Nanobody design against actinorhodin polyketide synthase

The target was actinorhodin polyketide synthase from Actinomycetes, possibly a single domain of it.

Target sequence: MSEQQFTRSDLTRILLEGAGAEEGVDLNGDILDADFEELGYESLALLETGGRIEREYGISLDDTALTDVHTPRQLIELVNGQLLAAA

Starting nanobody, numbered sequentially along the chain: DVQLVESGGGLVQAGGSLRVSCAASGRTSDISIMGWFRQAPGKEREFVAAIGWITGGTYYADSVKGRFTISRDSAKNTVYLQMNSLKPEDTAVYYCAAIDIDGSGRGHLGDNFDYWGQGTQVTVSS

Predicted complex (target, then binder):
């Protein structure tokens, strides 16, 4: 089985399934470089999102790497890197 | 769109070293992960190494771990692959490749990145 690419759409779905979207935030808008806190996601929500990604994609996300992630762009990059490593 | 241009390939003796480079141009903010694949004659293209564009995390195929080092010069939008302790089995065309941050290509990470260079030949003589 080929490794799936983790996309913005995948992240949006997982955020909605878990923590949901804060009032007034459009996850389908221009969010890639917005800070997660600005989008309404704090540390606990990011840890939950990371856990969902680990379970769905069968990968391990380092807690230290997750604490350095501030934007959707950075998280997507981190997840795809781990998917490559698991190949 | 993103354009990738490889350089630095050539002929080297077994046990030697060579560095290949990949310069990215165009909409480089669209890049998420950038890396290298290689294809030897009669074989399928295989993953070699990758680096996260923002995070700097590095990823290697088992066959090159400890011998190859991938790095990035963020000021130049350029990725390097330092290849040490080269073996005849490393002979291949080396392709630079990149993943789009938005994933619009829907490729598989192991063999179908969104952007590809034209390749550079690396030949390791025994």
């Amino acid at each position: 089985m080929s490794e799936q690419q983790f996309t913005r759409s995948d992240l949006t779905r997982i955020l909605l399934e878990g923590a949901g979207a804060e009032e007034g935030v459009d996850l389908n808008g221009d969010i890639l470089d917005a800070d997660f806190e600005e989008l309404g996601y704090e540390s606990l929500a990011l840890l939950e999102t990371g856990g969902r990604i680990e379970r769905e994609y069968g990968i391990s996300l380092d807690d230290t790497a997750l604490t350095d992630v501030h934007t959707p762009r950075q998280l997507i990059e981190l997840v795809n890197g781990q998917l490559l490593a698991a190949a | 769109d993103v354009q990738l241009v490889e350089s630095g390939g050539g002929l080297v003796q077994a046990g030697g070293s060579l560095r290949v480079s990949c310069a990215a141009s165009g909409r480089t903010s669209d890049i998420s992960i950038m890396g290298w694949f290689r294809q030897a004659p009669g074989k399928e293209r295989e993953f070699v190494a990758a680096i996260g564009w923002i995070t700097g995390g590095t990823y290697y195929a088992d066959s090159v771990k400890g011998r190859f080092t991938i790095s990035r010069d963020s000021a130049k939008n350029t990725v390097y692959l330092q290849m040490n302790s080269l073996k005849p089995e490393d002979t291949a065309v080396y392709y630079c490749a990149a993943i789009d941050i938005d994933g619009s290509g829907r490729g598989h990470l192991g063999d179908n990145f969104d952007y590809w260079g034209q390749g550079t030949q690396v030949t390791v003589s025994s």

All structures and binding outcomes here were computed, not measured.

The first mutant was Y59G+I101N+L109I+G110M. The binder's CDR2 residue Y59 lay against target G81 and A85. In CDR3, I101 contacted target L32, R73 and I76, L109 contacted Q5 and L83, and G110 grazed E3. With these mutations, predicted binding went down. No reliable pose emerged, and the starting design remained the parent. Losing the nonpolar bulk of Y59 and I101 is a plausible cause, though the mutations were not separated.

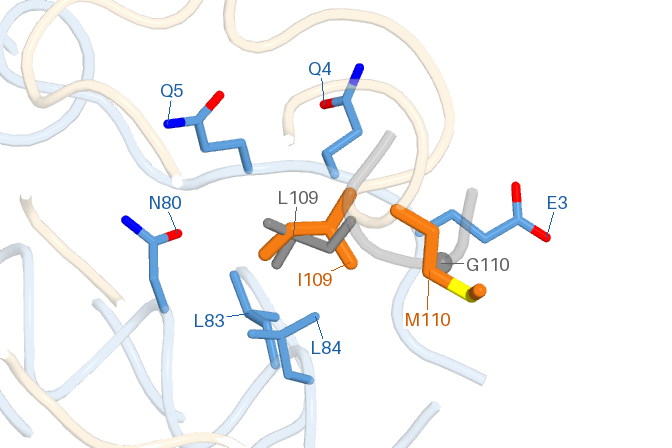
L109I+G110M near target Q5, L83 and L84, with old side chains in gray, new ones in orange and target residues in blue. Only one of the repeated predictions is pictured each time, with dashes for its possible hydrogen bonds; the text goes by what most predictions agree on, which may be fewer bonds.

In I54S+G107N, the binder's I54 (CDR2) had rested against target R73, Q74 and E77, with a backbone hydrogen bond to E77, while G107 (CDR3) had no lasting contact. Predicted binding improved, and this mutant became the parent. S54 kept the backbone bond and added a side-chain bond to E77, and binder N112 gained bonds to target Q4 and Q5. N107 stayed clear of the target. A hydroxyl may suit the acidic E77 better than a hydrocarbon does, although neither mutation was tested alone.

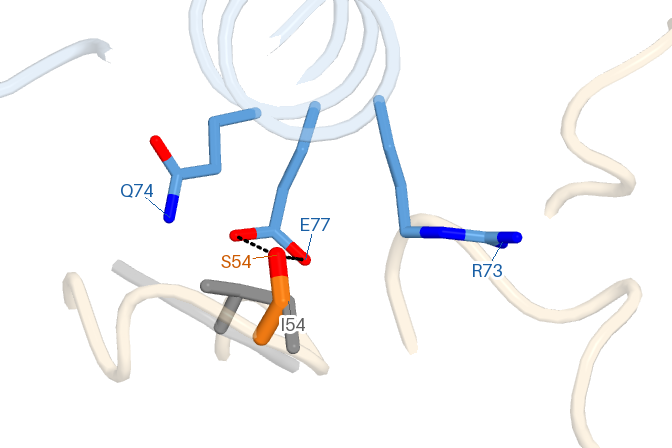
I54S beside target R73, Q74 and E77.

I99M changed a CDR3 residue that now sat against target N80. After this mutation, the binder was predicted to bind as before, and the parent was kept. The longer methionine reached Q5 as well as N80, and binder I33 gained contact with L84. However, the salt bridge from binder D102 to target R8 and the hydrogen bond from binder D114 to Q5 were lost, so gains and losses may have cancelled.

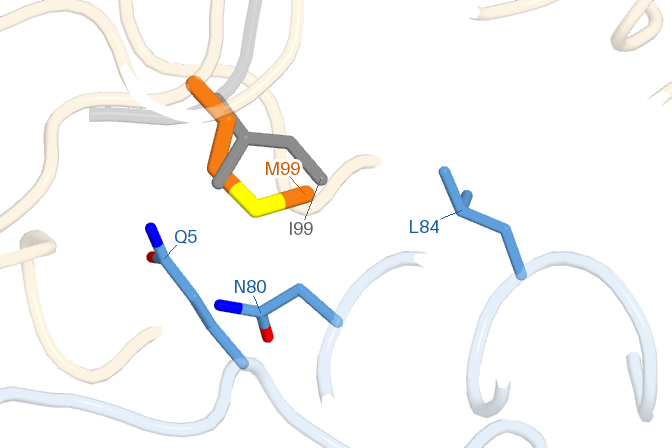
I99M with target Q5, N80 and L84.

Next came I33L+I99M+H108G+L109M. The binder's I33 (CDR1) contacted target E77 and N80, I99 contacted N80, and H108 and L109 no longer touched the target consistently. Introducing the set raised predicted binding, and it was carried forward. L33 extended to target G81, M99 stayed on N80, and binder Y59 picked up Q82, while G108 and M109 remained out of contact. Hydrogen bonds from binder S54, N112 and D114 were lost. Leucine may fit the helix surface better, since G81 has no side chain to obstruct it, but the gain belongs to the set.

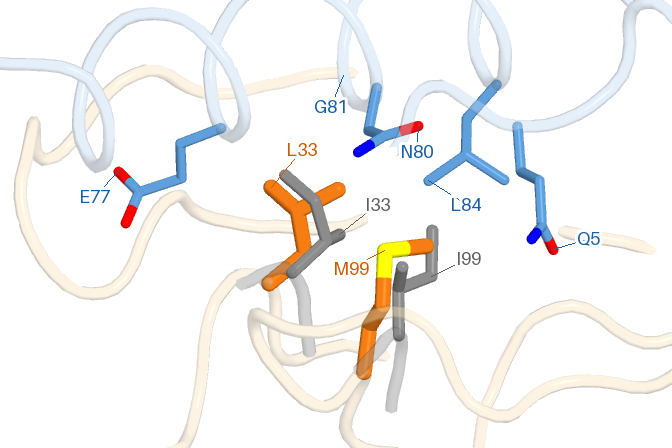
I33L+I99M with target Q5, E77, N80, G81 and L84.

G52Q+G105I replaced two binder glycines, G52 in CDR2 just brushing target E77 and G105 in CDR3 just brushing Q5. Predicted binding went down sharply, and the pair was dropped. Q52 lay against E77 and bonded to its backbone, while I105 made no stable contact. Despite other gains at E77 and Q5, binder L33, T55 and Y59 lost packing against G81, E77 and Q82, respectively. A large side chain at position 52 may have wedged the binder away from the helix.

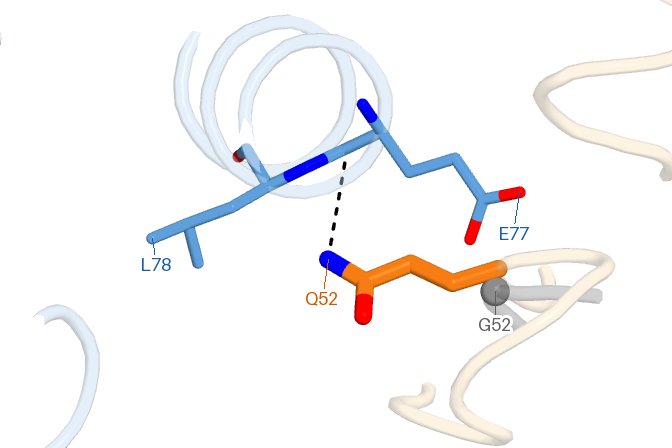
G52Q beside target E77 and L78.

S32N altered a CDR1 serine that only grazed target E77. Predicted binding was essentially unaffected, so the parent stood. N32 leaned on E77 and hydrogen bonded to N80, and binder M99 reached Q5. The new bond may simply have replaced a comparable one with water.

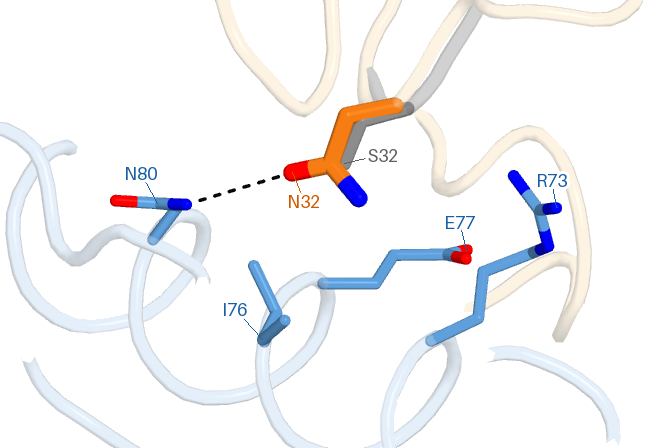
S32N with target R73, I76, E77 and N80.

G103S added a side chain to a CDR3 glycine in marginal contact with target Q5. After this mutation, the binder was predicted to bind more tightly, and it became the parent. S103 formed a hydrogen bond to Q5, with no other change in contacts. A small hydroxyl probably suited the glutamine because it could pair with it without crowding the loop.

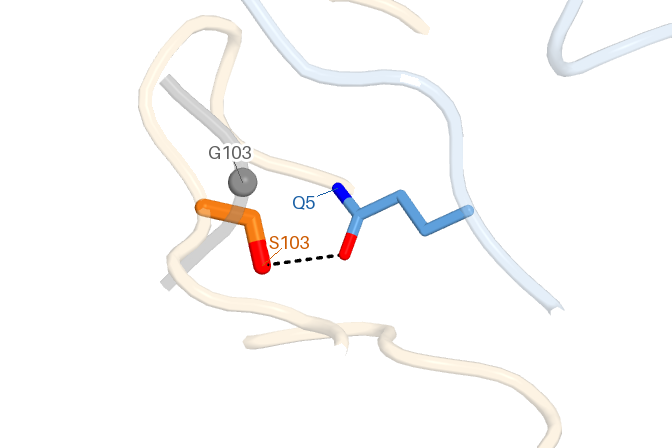
G103S beside target Q5.

I31T+D100G changed I31 in CDR1 and D100 in CDR3, neither of which held a contact with the target. Introducing them lowered predicted binding greatly, and the parent was retained. T31 came to skim target R73 and G100 to skim Q5, while binder L33 lost G81. These small shifts do not explain so large a fall. One possibility is that D100 supported the shape of CDR3, which glycine would loosen.

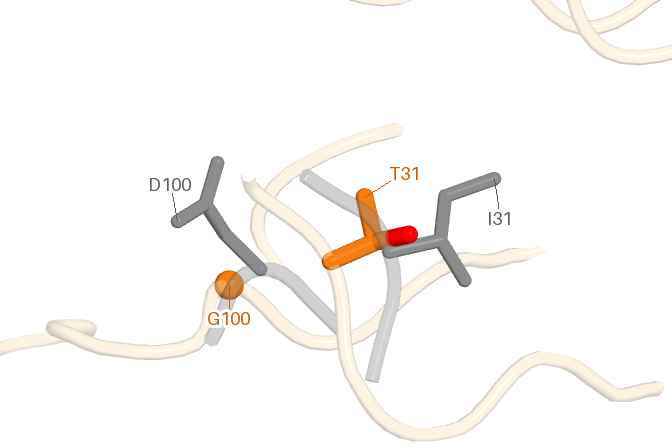
I31T+D100G, with no target residue near enough to be drawn.

T55R+Y59I changed two CDR2 residues. T55 sat against target Q74 and E77 and bonded to E77 through both backbone and side chain, while Y59 covered G81 and Q82. Predicted binding went down steeply, no dependable pose was found, and the pair was discarded. Arginine could in principle pair with E77, but it probably could not reproduce threonine's short-range bond, and isoleucine lacks tyrosine's broad ring. Either change could have been responsible.

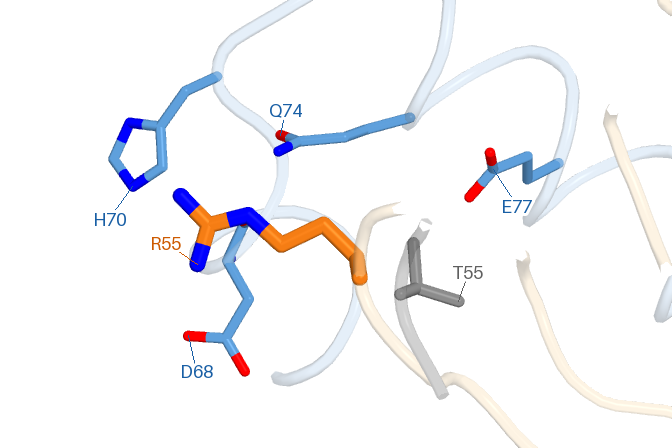
T55R with target D68, H70, Q74 and E77.

In G52H+G105A, the binder's G52 had been lightly touching target E77, and the backbone of G105 now hydrogen bonded to Q5. Predicted binding suffered badly, and the parent was unchanged. The complex could not be modelled with confidence. As with G52Q+G105I, crowding near E77 or the loss of glycine's backbone freedom in CDR3 could account for it.

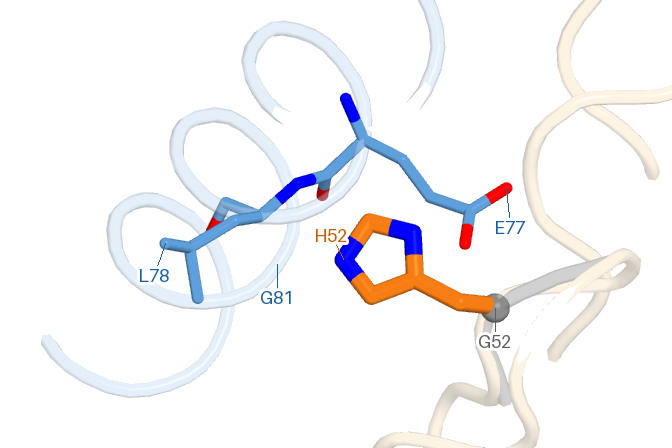
G52H, overlaid on the parent's pose, with target E77, L78 and G81.

I31T+F113A combined a mutation at the binder's I31, still out of contact, with one at F113 in CDR3, which lay against target L84. After these mutations, the binder was expected to bind more tightly, and both were carried forward. Neither new residue held a contact. Instead, binder N112 moved from Q5 to L84, framework F47 gained A85, and Y59 gained L78. Removing the ring may have let the binder settle closer along the helix. The presence of I31T here also suggests that D100G caused the earlier fall.

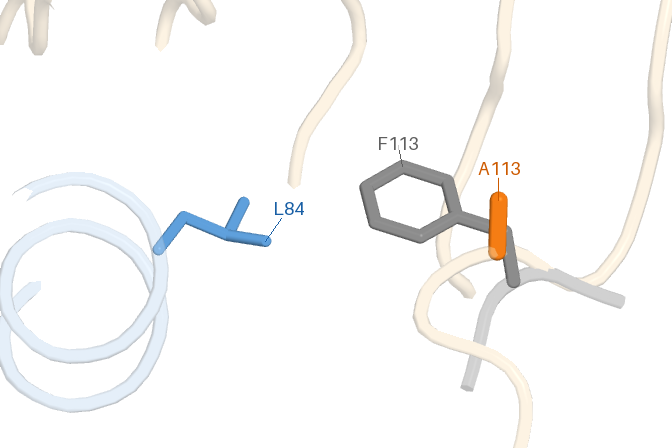
F113A beside target L84.

Y59Q+N112F changed the binder's Y59, then spanning target L78, G81 and Q82, and N112, which rested on L84. Introducing the pair lowered predicted binding, so it was not kept. F112 spread across target E3, Q4, Q5, N80, L83 and L84 and made a backbone bond to Q5, and binder F37 reached L84. Q59 touched G81 and A85 but not L78 or Q82. The extensive new contacts may have failed to repay the loss of the tyrosine ring.

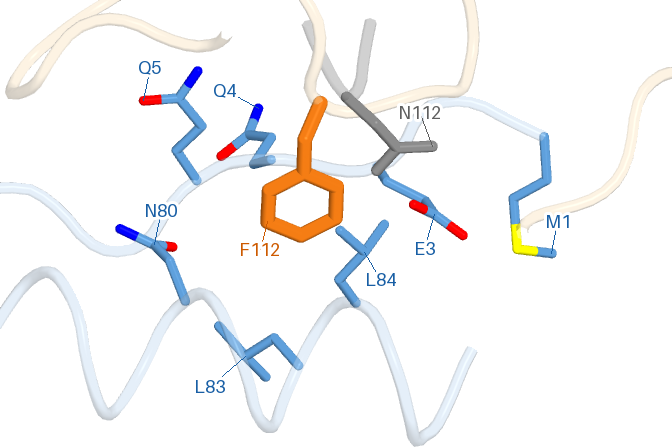
N112F among target residues including Q4, Q5, N80, L83 and L84.

G52S+D111L changed the binder's G52, at the fringe of target E77, and D111 in CDR3, at the fringe of Q5. Predicted binding went down a long way, and the parent stayed. The pose shifted, with S52 bonding to E77 and L111 only skimming Q4 and A87. Binder S29 and S32 gained contacts with R73 and E77, respectively, but L33 lost E77 and G81, and W53 lost its backbone bond to E77. Even serine may be too large at position 52, although D111L could also have contributed.

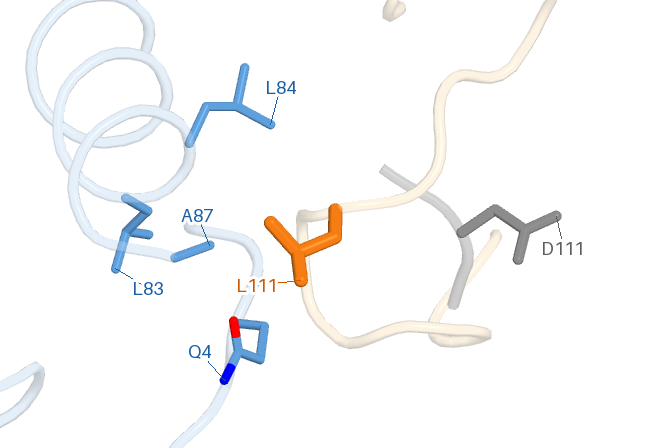
D111L with target Q4, L83, L84 and A87, the parent overlaid on the mutant's pose.

N112S shortened the CDR3 residue resting on target L84. Predicted binding was about the same, and the parent was kept. S112 left L84 and only brushed Q5, suggesting that the polar asparagine had gained little from touching the leucine.

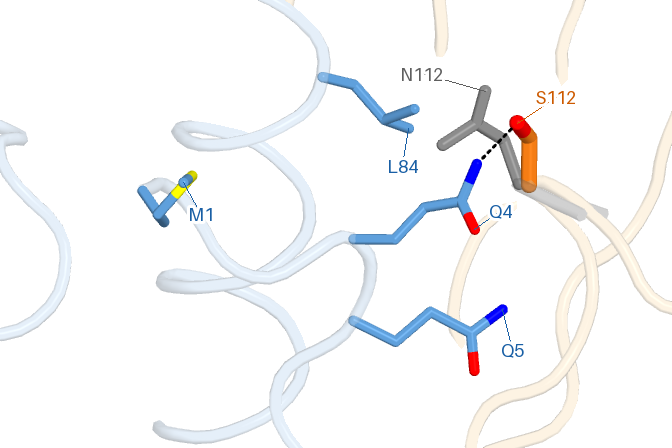
N112S with target M1, Q4, Q5 and L84.

A50I enlarged a CDR2 alanine that just reached target L84. After this mutation, the binder was predicted to bind more loosely, and it was set aside. I50 pressed against L84 and binder S29 gained a backbone bond to R73, but binder T55 lost its packing against E77. Although isoleucine matches leucine chemically, its bulk may have nudged CDR2 out of position.

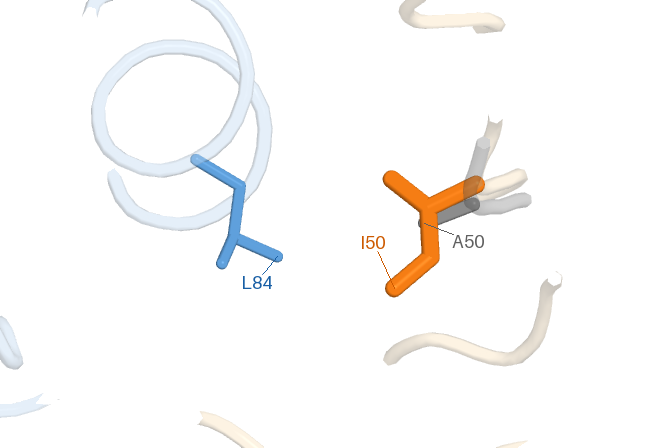
A50I beside target L84.

S29N+L33I changed two CDR1 residues, S29 grazing target R73 and L33 lying across E77, N80 and G81. Introducing them lowered predicted binding, and the parent was retained. N29 remained marginal, I33 did not reach G81, and binder Y59 lost L78. This agrees with the earlier gain that included I33L and suggests that leucine's shape fits better, though position 33 was never changed alone.

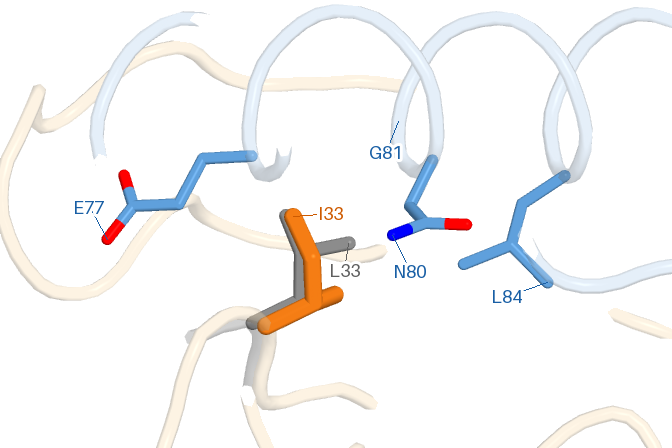
L33I with target E77, N80, G81 and L84.

G56Y put a ring on a CDR2 glycine in slight contact with target E77. Predicted binding stayed put, and the mutation was not adopted. Y56 also only grazed E77, probably because its side chain pointed away from the interface.

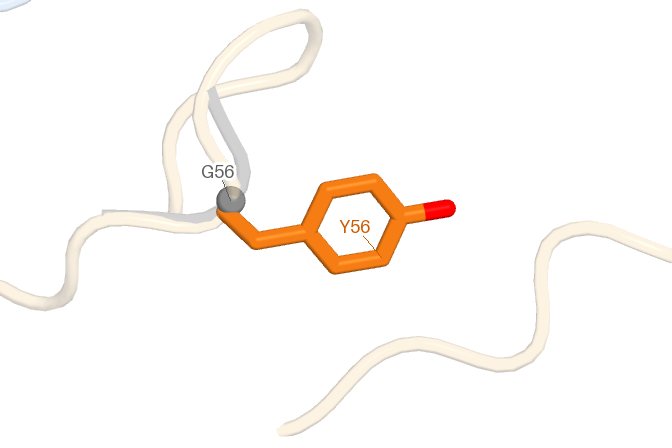
G56Y, with no target residue close enough to be shown.

The best design was the I31T+F113A mutant, which carried I31T+I33L+I54S+I99M+G103S+G107N+H108G+L109M+F113A relative to the start. It was predicted to bind far better than the starting nanobody, with a confidently modelled interface.

Final sequence: DVQLVESGGGLVQAGGSLRVSCAASGRTSDTSLMGWFRQAPGKEREFVAAIGWSTGGTYYADSVKGRFTISRDSAKNTVYLQMNSLKPEDTAVYYCAAMDIDSSGRNGMGDNADYWGQGTQVTVSS

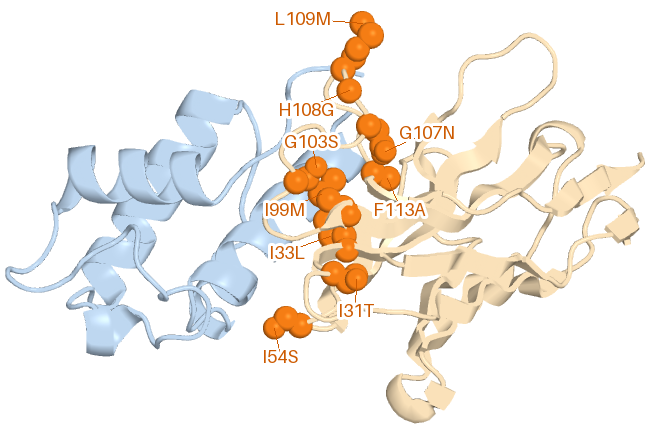
The whole final complex, with the target in pale blue, the binder in pale orange and side chains that differ from the start as orange spheres.

Overall, the predictions favored a close fit along the target helix from R73 to A85. Target E77 took hydrogen bonds from the backbone of binder W53, S54 and T55 and from the T55 hydroxyl, and small polar residues were favored at 54 and 55. Around target G81, the preferred binder residues were leucine at 33 and tyrosine at 59, with F47 against L84 and A85. In CDR3, nonpolar I101 covered target L32, R73 and I76, acidic D102 paired with R8, and S103 bonded to Q5, the only gain traced to a single mutation. Isoleucine and methionine served about equally at 99, beside target N80.

The predictions favored keeping binder positions 50 and 113 small and retaining G52, Y59, D100 and G105. Every mutant replacing one of those last four had weaker predicted binding, though always with other mutations present. Positions 32, 56 and 112 tolerated the single changes tried. Added contacts alone did not secure better predicted binding, and bulk that disturbed the fit around target E77 and G81 appeared to be the main thing to avoid.